User: A loop glutamate sits beside a patch of hydrophobic side chains on glutaredoxin 1 (Grx1), the target of this nanobody.

Target: MFTVIFGRPGCPYCVRAKELAERLKEQRDDFDFRYVDIHAEGITKADLEKTVGKPVETVPQIFVDEKHIGGCTDFEAYVKEHQLLQ

Starting nanobody: EVQLVESGGGLVQPGGSLRLSCAASGFTSSLPTLGWFRQAPGQEREFVALIKTVFRRTDYSDSARGRFTISRDNAKNTVYLQMNSLKPEDTGVYFCAASEIPLANRREEFDYWGQGTQVTVSS

In silico complex, binder last:
């Protein structure tokens, strides 16, 4: 299971999502993730929208195994629904 | 200015191997999707292999799967295509391609292209 979090500096929801992914990595051998700072990587809003497949207004934008899950709260709900933490 | 320069093409007998290289330079941003397309005379440019670095994924066409391996050396900004068990139908011009879109899959999503390197597989 590989998760990608697109985020930016100064984004509290990006920090919250990253911290959840860090907890998952610590507790699960089958979980890894990458946090992508879109400014540092030069990923434009347009590039991100093409990756997501629809207009993007906010960060974070989170993918699990190439599937777009949504933002931070969507990721938290996904983790709970699939019982990924104990 | 982003530039992609292919090398490693040539003439080889059926069953042989070639290693193509693509040196990428001139970036101001990351190139998260890189890959190889090929074009035989009189045909459209077709997908061969892609590497989606952000997502740690590689994709292959049906004809390439099991025979070709794409890899990337991030330290050198170089992408490779190891081609084994080559067949005459693999003959064509091989183009390196790059996209700033992390999940690019379609030819039109690639904005950067090399000049191409010729691969000829003939007995």
């Amino acid at each position: 299971m590989f998760t990608v979090i697109f985020g930016r500096p100064g984004c509290p929801y990006c920090v919250r999502a990253k911290e959840l992914a860090e907890r998952l990595k610590e507790q699960r051998d089958d979980f890894d993730f990458r946090y992508v700072d879109i400014h540092a990587e030069g990923i434009t809003k347009a590039d991100l929208e093409k990756t997501v497949g629809k207009p993007v207004e906010t960060v974070p934008q989170i993918f699990v195994d190439e599937k777009h899950i949504g933002g931070c709260t969507d990721f938290e709900a996904y983790v709970k629904e699939h019982q990924l933490l104990q | 200015e982003v530039q992609l320069v292919e090398s490693g093409g040539g003439l080889v007998q059926p069953g042989g191997s070639l290693r193509l290289s693509c040196a990428a330079s001139g970036f101001t941003s990351s190139l998260p999707t890189l890959g190889w397309f090929r074009q035989a005379p009189g045909q459209e440019r077709e997908f061969v292999a892609l590497i989606k670095t952000v997502f740690r994924r590689t994709d292959y066409s049906d004809s390439a799967r099991g025979r070709f391996t794409i890899s990337r050396d991030n330290a050198k900004n170089t992408v490779y295509l190891q081609m084994n068990s080559l067949k005459p139908e693999d003959t064509g011009v091989y183009f390196c391609a790059a996209s700033e879109i992390p999940l690019a899959n379609r030819r039109e999503e690639f904005d950067y292209w090399g000049q191409g390197t010729q691969v000829t597989v003939s007995s």

How do they meet, with residues numbered sequentially along each chain?

Model: Every structure and outcome here is a prediction, untested by experiment. The glutamate, Grx1's Glu66, forms a salt bridge with the binder's Lys52. The patch includes Grx1's Val4, Phe6 and Phe63, all on strands and covered by the binder's CDR2 and CDR3 loops.

User: What does L103H do?

Model: Leu103 in CDR3 rests against the target's Thr51, Phe63 and Glu66. The mutant is a predicted loss. Histidine keeps Thr51 and hydrogen-bonds to Glu66, but the Phe63 contact and the binder's Lys52 salt bridge disappear. The new bond probably cannot repay both.

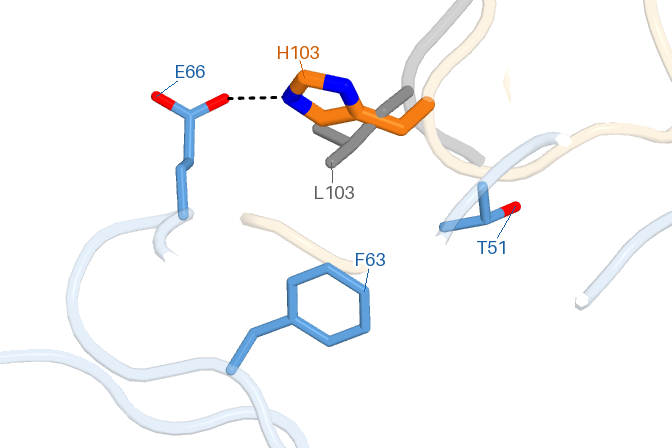
L103H, old side chain gray and new orange, with the target's Thr51, Phe63 and Glu66 in blue. Dashes in these pictures mark polar contacts in a single prediction; only those that persist from model to model count as bonds in the text.

User: And R56Y?

Model: Arg56 in CDR2 touches the target's Phe2 and pairs with its Asp32. A large loss is predicted. Tyrosine still meets Phe2, but the salt bridges to Grx1's Asp32 and Glu66 both go, suggesting that charge pairing matters here.

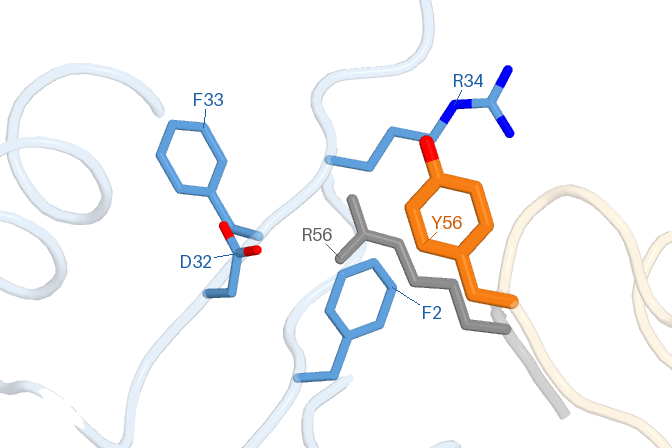
R56Y with Grx1's Phe2, Asp32, Phe33 and Arg34.

User: What about I101L with L103T?

Model: Ile101 in CDR3 leans on the target's Lys50, while Leu103 spans its Thr51, Phe63 and Glu66. Together the swaps bring a large predicted loss. Leu101 holds Lys50, but Thr103 only grazes Thr51, and the binder's Val54 and Phe55 leave Grx1's Phe6. Threonine may be too short, though this pair cannot isolate it.

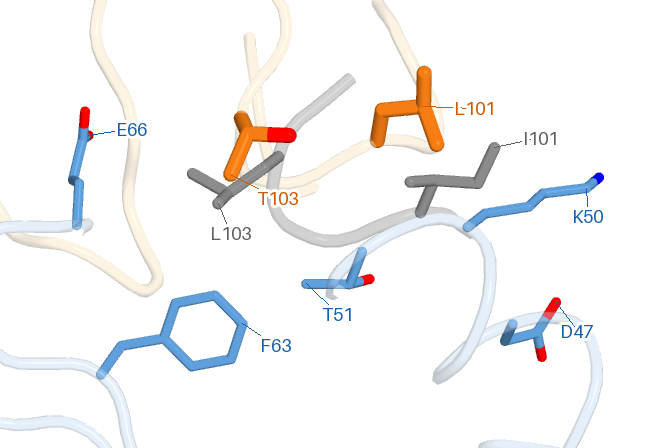
I101L and L103T with Grx1's Lys50, Thr51, Phe63 and Glu66.

User: How about F55W with R56Y?

Model: Phe55 in CDR2 contacts the target's Val4, Phe6, Thr51, Phe63 and Glu66, and Arg56 its Phe2 and Asp32. The predicted loss is large. The nanobody cannot be placed reliably, so no contacts explain it. R56Y is already costly alone, which leaves tryptophan's share unknown.

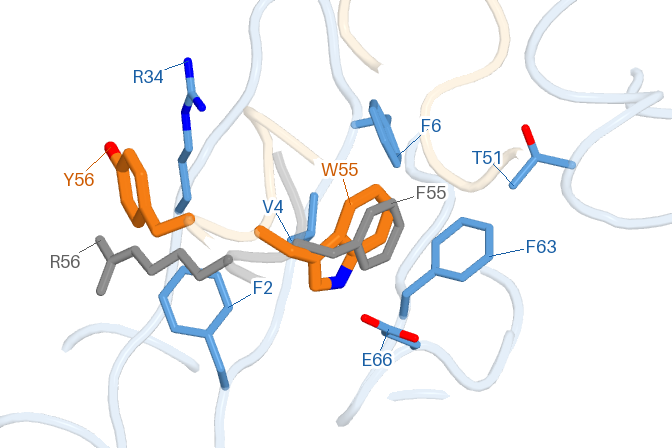
F55W and R56Y with Grx1's Phe2, Val4, Phe6 and Phe63.

User: What happens with F55H?

Model: This replaces the same ring on the hydrophobic patch, and gives a predicted loss. Histidine instead touches the target's Phe2 and hydrogen-bonds to Glu66. CDR1 picks up Grx1's Val36 and Glu41, but the binder's Arg56 loses both partners. A polar ring probably suits the patch poorly.

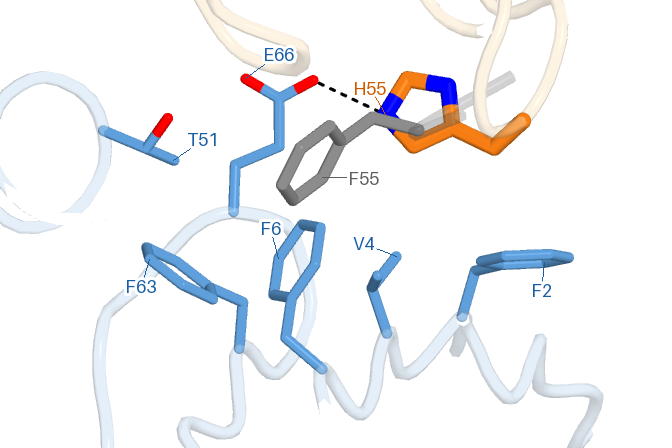
F55H with Grx1's Phe2, Val4, Phe6, Phe63 and Glu66.

User: And F55L with R57N?

Model: Phe55 covers the patch, and Arg57, also in CDR2, lies against the target's Glu66. This mutant shows a large predicted loss. Leucine keeps Grx1's Val4, Phe6 and Phe63, and asparagine keeps Glu66. Despite new contacts elsewhere, the binder's Lys52 loses its salt bridge and Ile101 leaves Grx1's Lys50. The interface seems to shift, and either swap could be responsible.

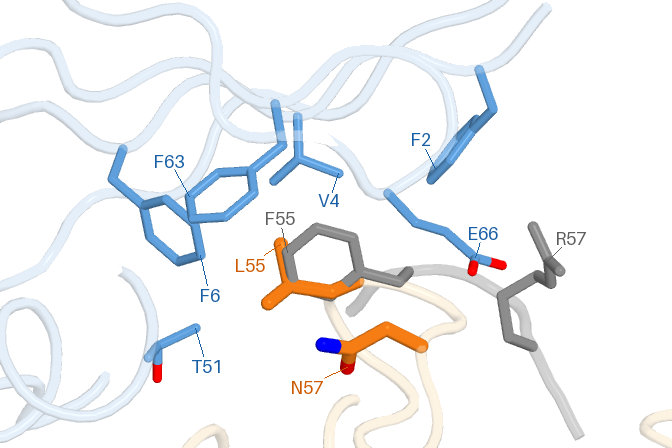
F55L and R57N with Grx1's Val4, Phe6, Phe63 and Glu66.

User: What does F55V do?

Model: The binder's Phe55 reaches across the target's Val4 and Phe6 to Thr51, Phe63 and Glu66. Valine there means a predicted loss. It reaches only Val4 and Phe6, while the binder's Val54 slides off them toward Grx1's Val36 and Glu41. It is probably too small to fill the patch.

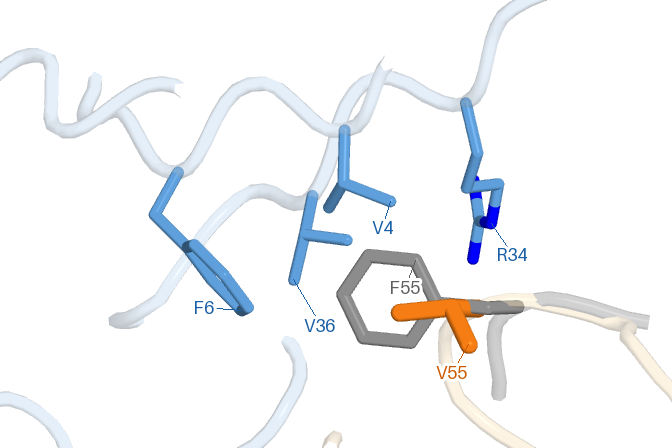
F55V, with the old binder laid onto the new pose, beside Grx1's Val4, Phe6, Arg34 and Val36.

User: And I101L alone?

Model: The binder's Ile101 touches Lys50 on a target helix. The prediction is essentially unchanged. Leucine adds Grx1's Asp47, while the binder's Phe55 and Leu103 lose Grx1's Thr51, perhaps an even trade. This points to L103T as the costly half of the earlier pair.

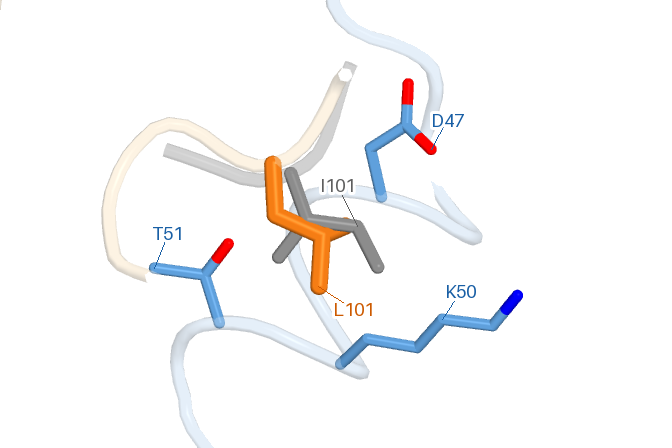
I101L with Grx1's Asp47, Lys50 and Thr51.

User: What about R57K?

Model: The binder's Arg57 rests on the target's Glu66. Neither gain nor loss is predicted. Lysine, likewise long and positive, makes the same contact.

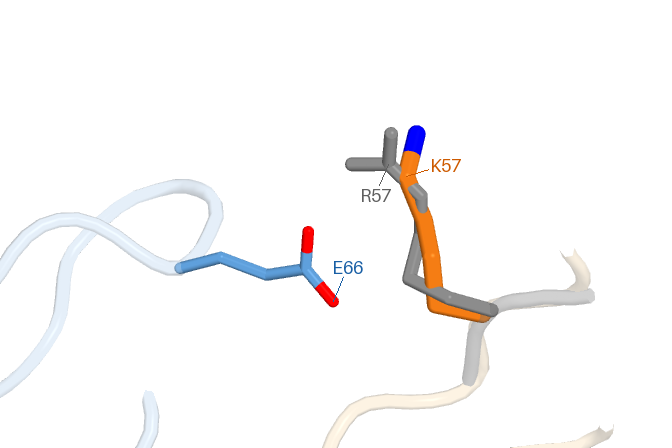
R57K with Grx1's Glu66.

User: And P32Y with T33A?

Model: Pro32 and Thr33 in CDR1 have no lasting contact with the target. The mutant comes out about level. Tyrosine hydrogen-bonds to the backbone of Grx1's Glu41 and touches Ile43, while alanine stays unengaged. The contacts do not explain why nothing is gained.

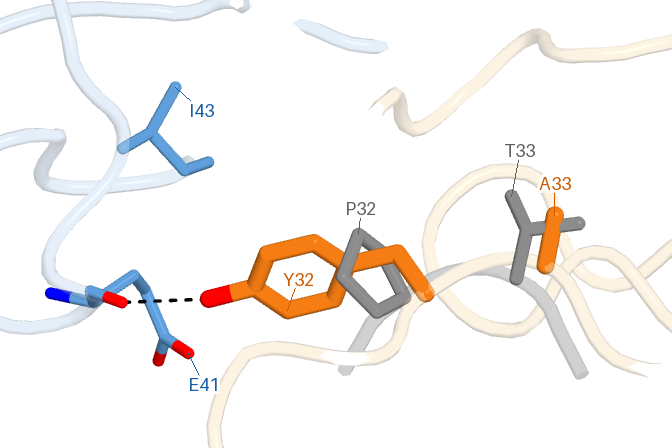
P32Y and T33A with Grx1's Glu41 and Ile43.

User: How does F55R fare?

Model: It removes the binder's ring from the target's Val4, Phe6 and Phe63, with a large predicted loss. No dependable arrangement of the complex emerges. Burying a charge in a hydrophobic patch is the likely cost.

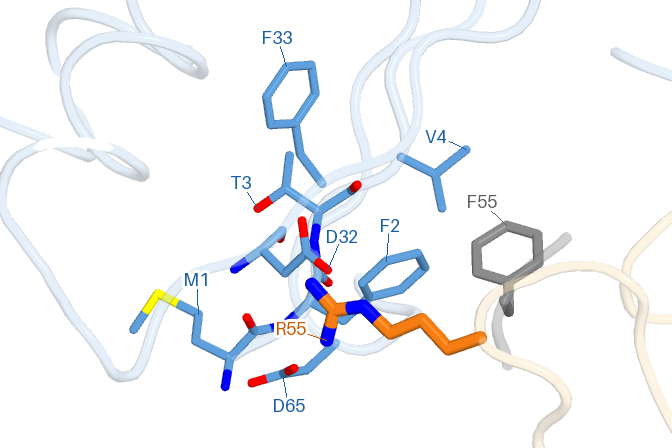
F55R, laid onto the earlier design's pose, with Grx1's Phe2, Val4, Asp32 and Asp65.

User: And R57S?

Model: The current lead is still the starting nanobody, with Arg57 against the target's Glu66. Serine brings a predicted gain and is carried forward. It hydrogen-bonds to Glu66, which may suit that carboxylate better than a long side chain lying alongside.

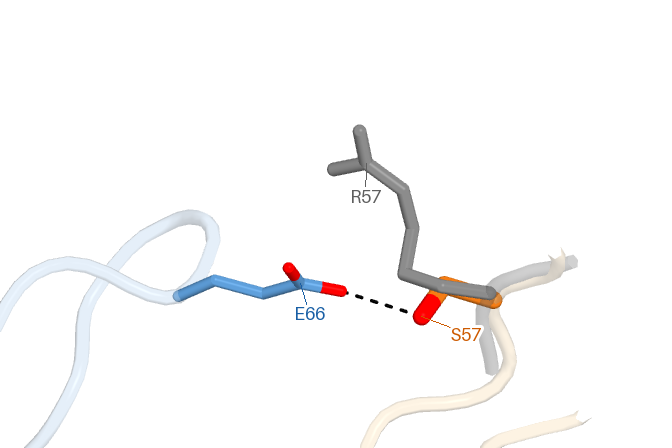
R57S with Grx1's Glu66.

User: What does P32K do?

Model: The binder's Pro32 has no regular partner. A gain is predicted, and this swap joins R57S in the current lead. Lysine hydrogen-bonds to the backbone of the target's Glu41 and lies against both Glu41 and Ile43. Tyrosine makes similar contacts without benefit, albeit alongside T33A, so positive charge near the glutamate may be the difference.

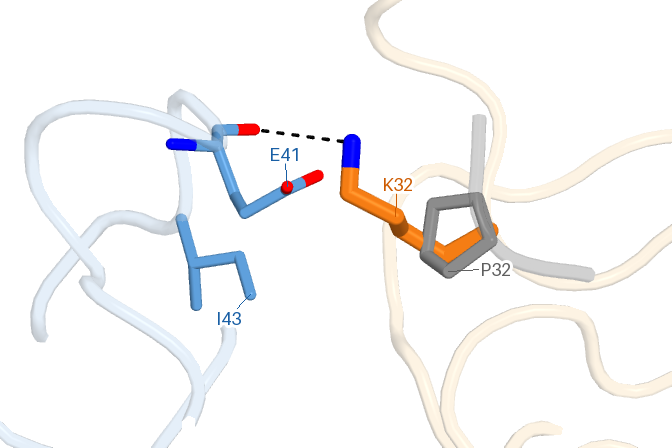
P32K with Grx1's Glu41 and Ile43.

User: What about S57L with I101L?

Model: The binder's Ser57 hydrogen-bonds to the target's Glu66, and Ile101 touches its Lys50. The result is a large predicted loss. Leu57 meets Glu66 without that bond, Leu101 adds Grx1's Asp47, and the binder's Lys32 loses its packing against Grx1's Glu41. Since I101L is neutral in the starting nanobody, a greasy side chain beside Glu66 is the likelier cause.

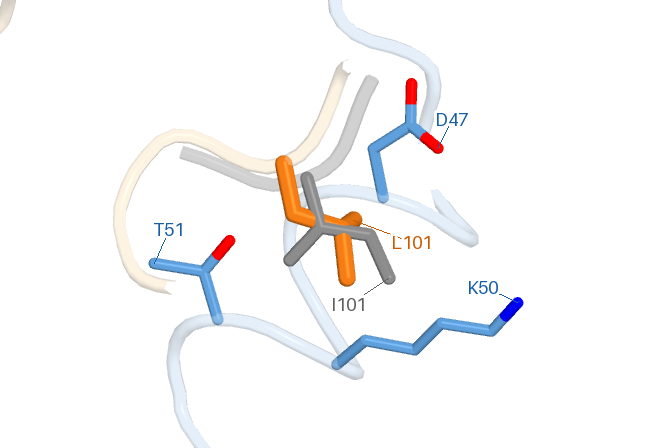
I101L with Grx1's Asp47, Lys50 and Thr51.

User: And T33V with E100R?

Model: The binder's Thr33 is unengaged, while Glu100 in CDR3 sits near the target's Asp47, another negative charge. This mutant is a predicted gain and becomes the current lead. Arginine forms a salt bridge with Asp47 and hydrogen-bonds to the backbone of Grx1's Gly42, while valine finds no steady partner. Turning repulsion into attraction probably explains it, although the swaps are not tested separately.

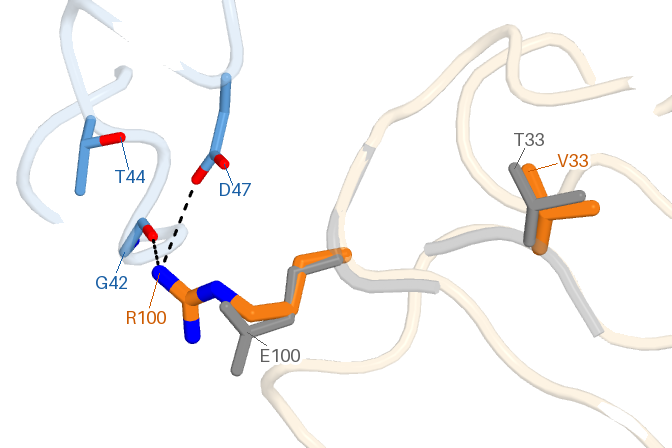
E100R and T33V with Grx1's Gly42, Thr44 and Asp47.

User: What happens with K32P?

Model: In the current lead, Lys32 contacts the target's Glu41 and Ile43, now with a salt bridge to Glu41 too. Restoring proline produces a predicted loss. Those contacts vanish, as does the bridge from the binder's Arg100 to Grx1's Asp47, so lysine may help steady this whole edge.

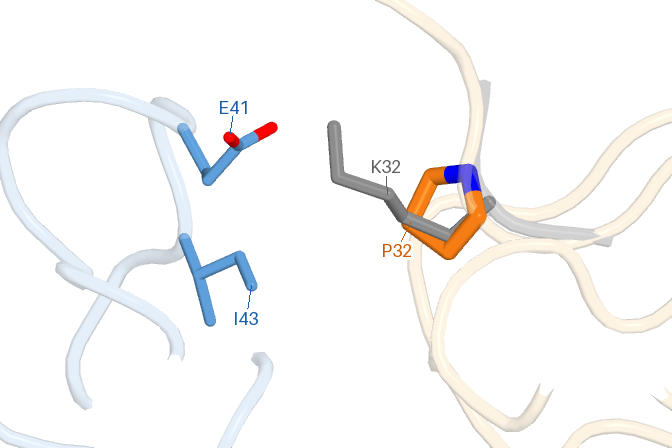
K32P with Grx1's Glu41 and Ile43.

User: And P102L?

Model: Pro102 in CDR3 sits against the target's Phe6 and Thr51. The swap is a predicted loss. Leucine keeps both, adding Grx1's Ile43 and a backbone hydrogen bond to Thr51. However, the binder's Lys32 loses its salt bridge, and Thr53 its backbone bond to Grx1's Arg34. Extra bulk or a looser loop may disturb the neighbouring loops.

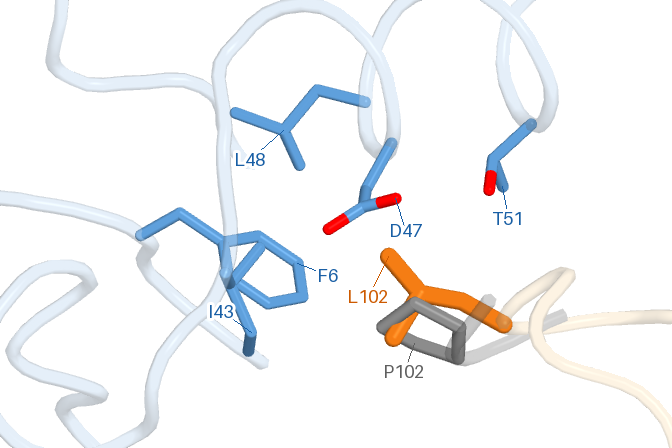
P102L with Grx1's Phe6, Ile43 and Thr51.

User: What does V54I do?

Model: Val54 in CDR2 touches the target's Val4 and Phe6 and makes a backbone hydrogen bond to its Arg34. The prediction stays about the same. Isoleucine adds Grx1's Val36 but loses that bond, changes that may cancel, so valine stays.

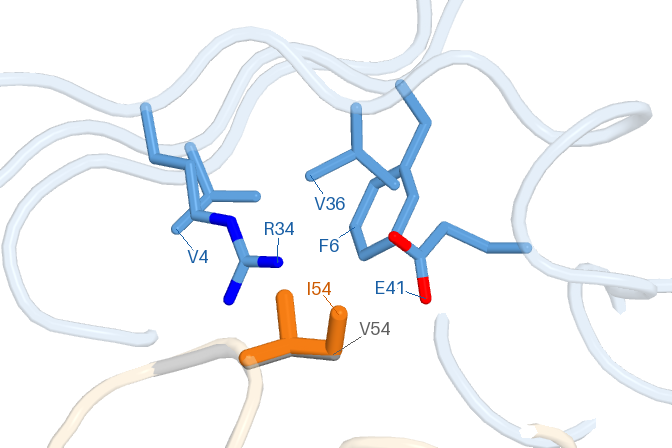
V54I with Grx1's Val4, Phe6, Arg34 and Val36.

User: Which design is best overall?

Model: The one carrying P32K, T33V, R57S and E100R, a large predicted gain over the start with a confidently modelled interface.

Final nanobody: EVQLVESGGGLVQPGGSLRLSCAASGFTSSLKVLGWFRQAPGQEREFVALIKTVFRSTDYSDSARGRFTISRDNAKNTVYLQMNSLKPEDTGVYFCAASRIPLANRREEFDYWGQGTQVTVSS

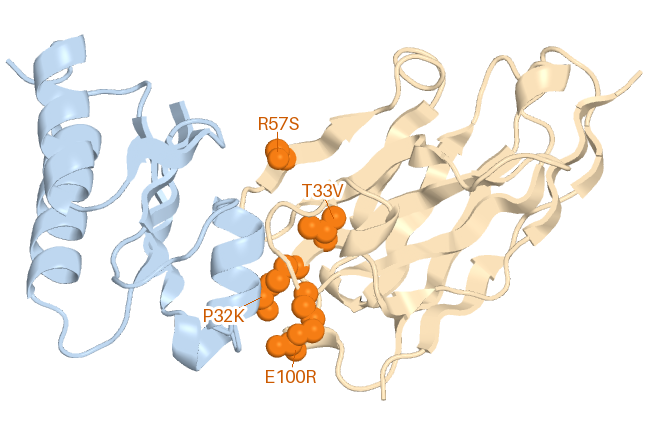
The whole final complex, with Grx1 pale blue, the nanobody pale orange and side chains that differ from the start as orange spheres.

User: What does this target want from a binder?

Model: The predictions favor a hydrophobic centre, with the binder's Val54, Phe55, Pro102 and Leu103 covering Grx1's Val4, Phe6, Thr51 and Phe63. Phenylalanine outperforms every replacement tried at 55, whereas 54 tolerates isoleucine and 101 tolerates leucine as a lone swap.

Around that centre, they favor partners for the target's acidic residues: lysine at 32 for Glu41, probably arginine at 100 for Asp47, and lysine at 52 plus a small hydrogen-bonding serine at 57 for Glu66. Arginine is preferred to tyrosine at 56, though its salt bridge is absent from the final model.

They argue against small, polar or charged side chains at 55, polar ones at 103, leucine at 102, and probably leucine at 57 or an acid at 100. An added contact is no assurance of a predicted gain, especially when existing ones are lost elsewhere.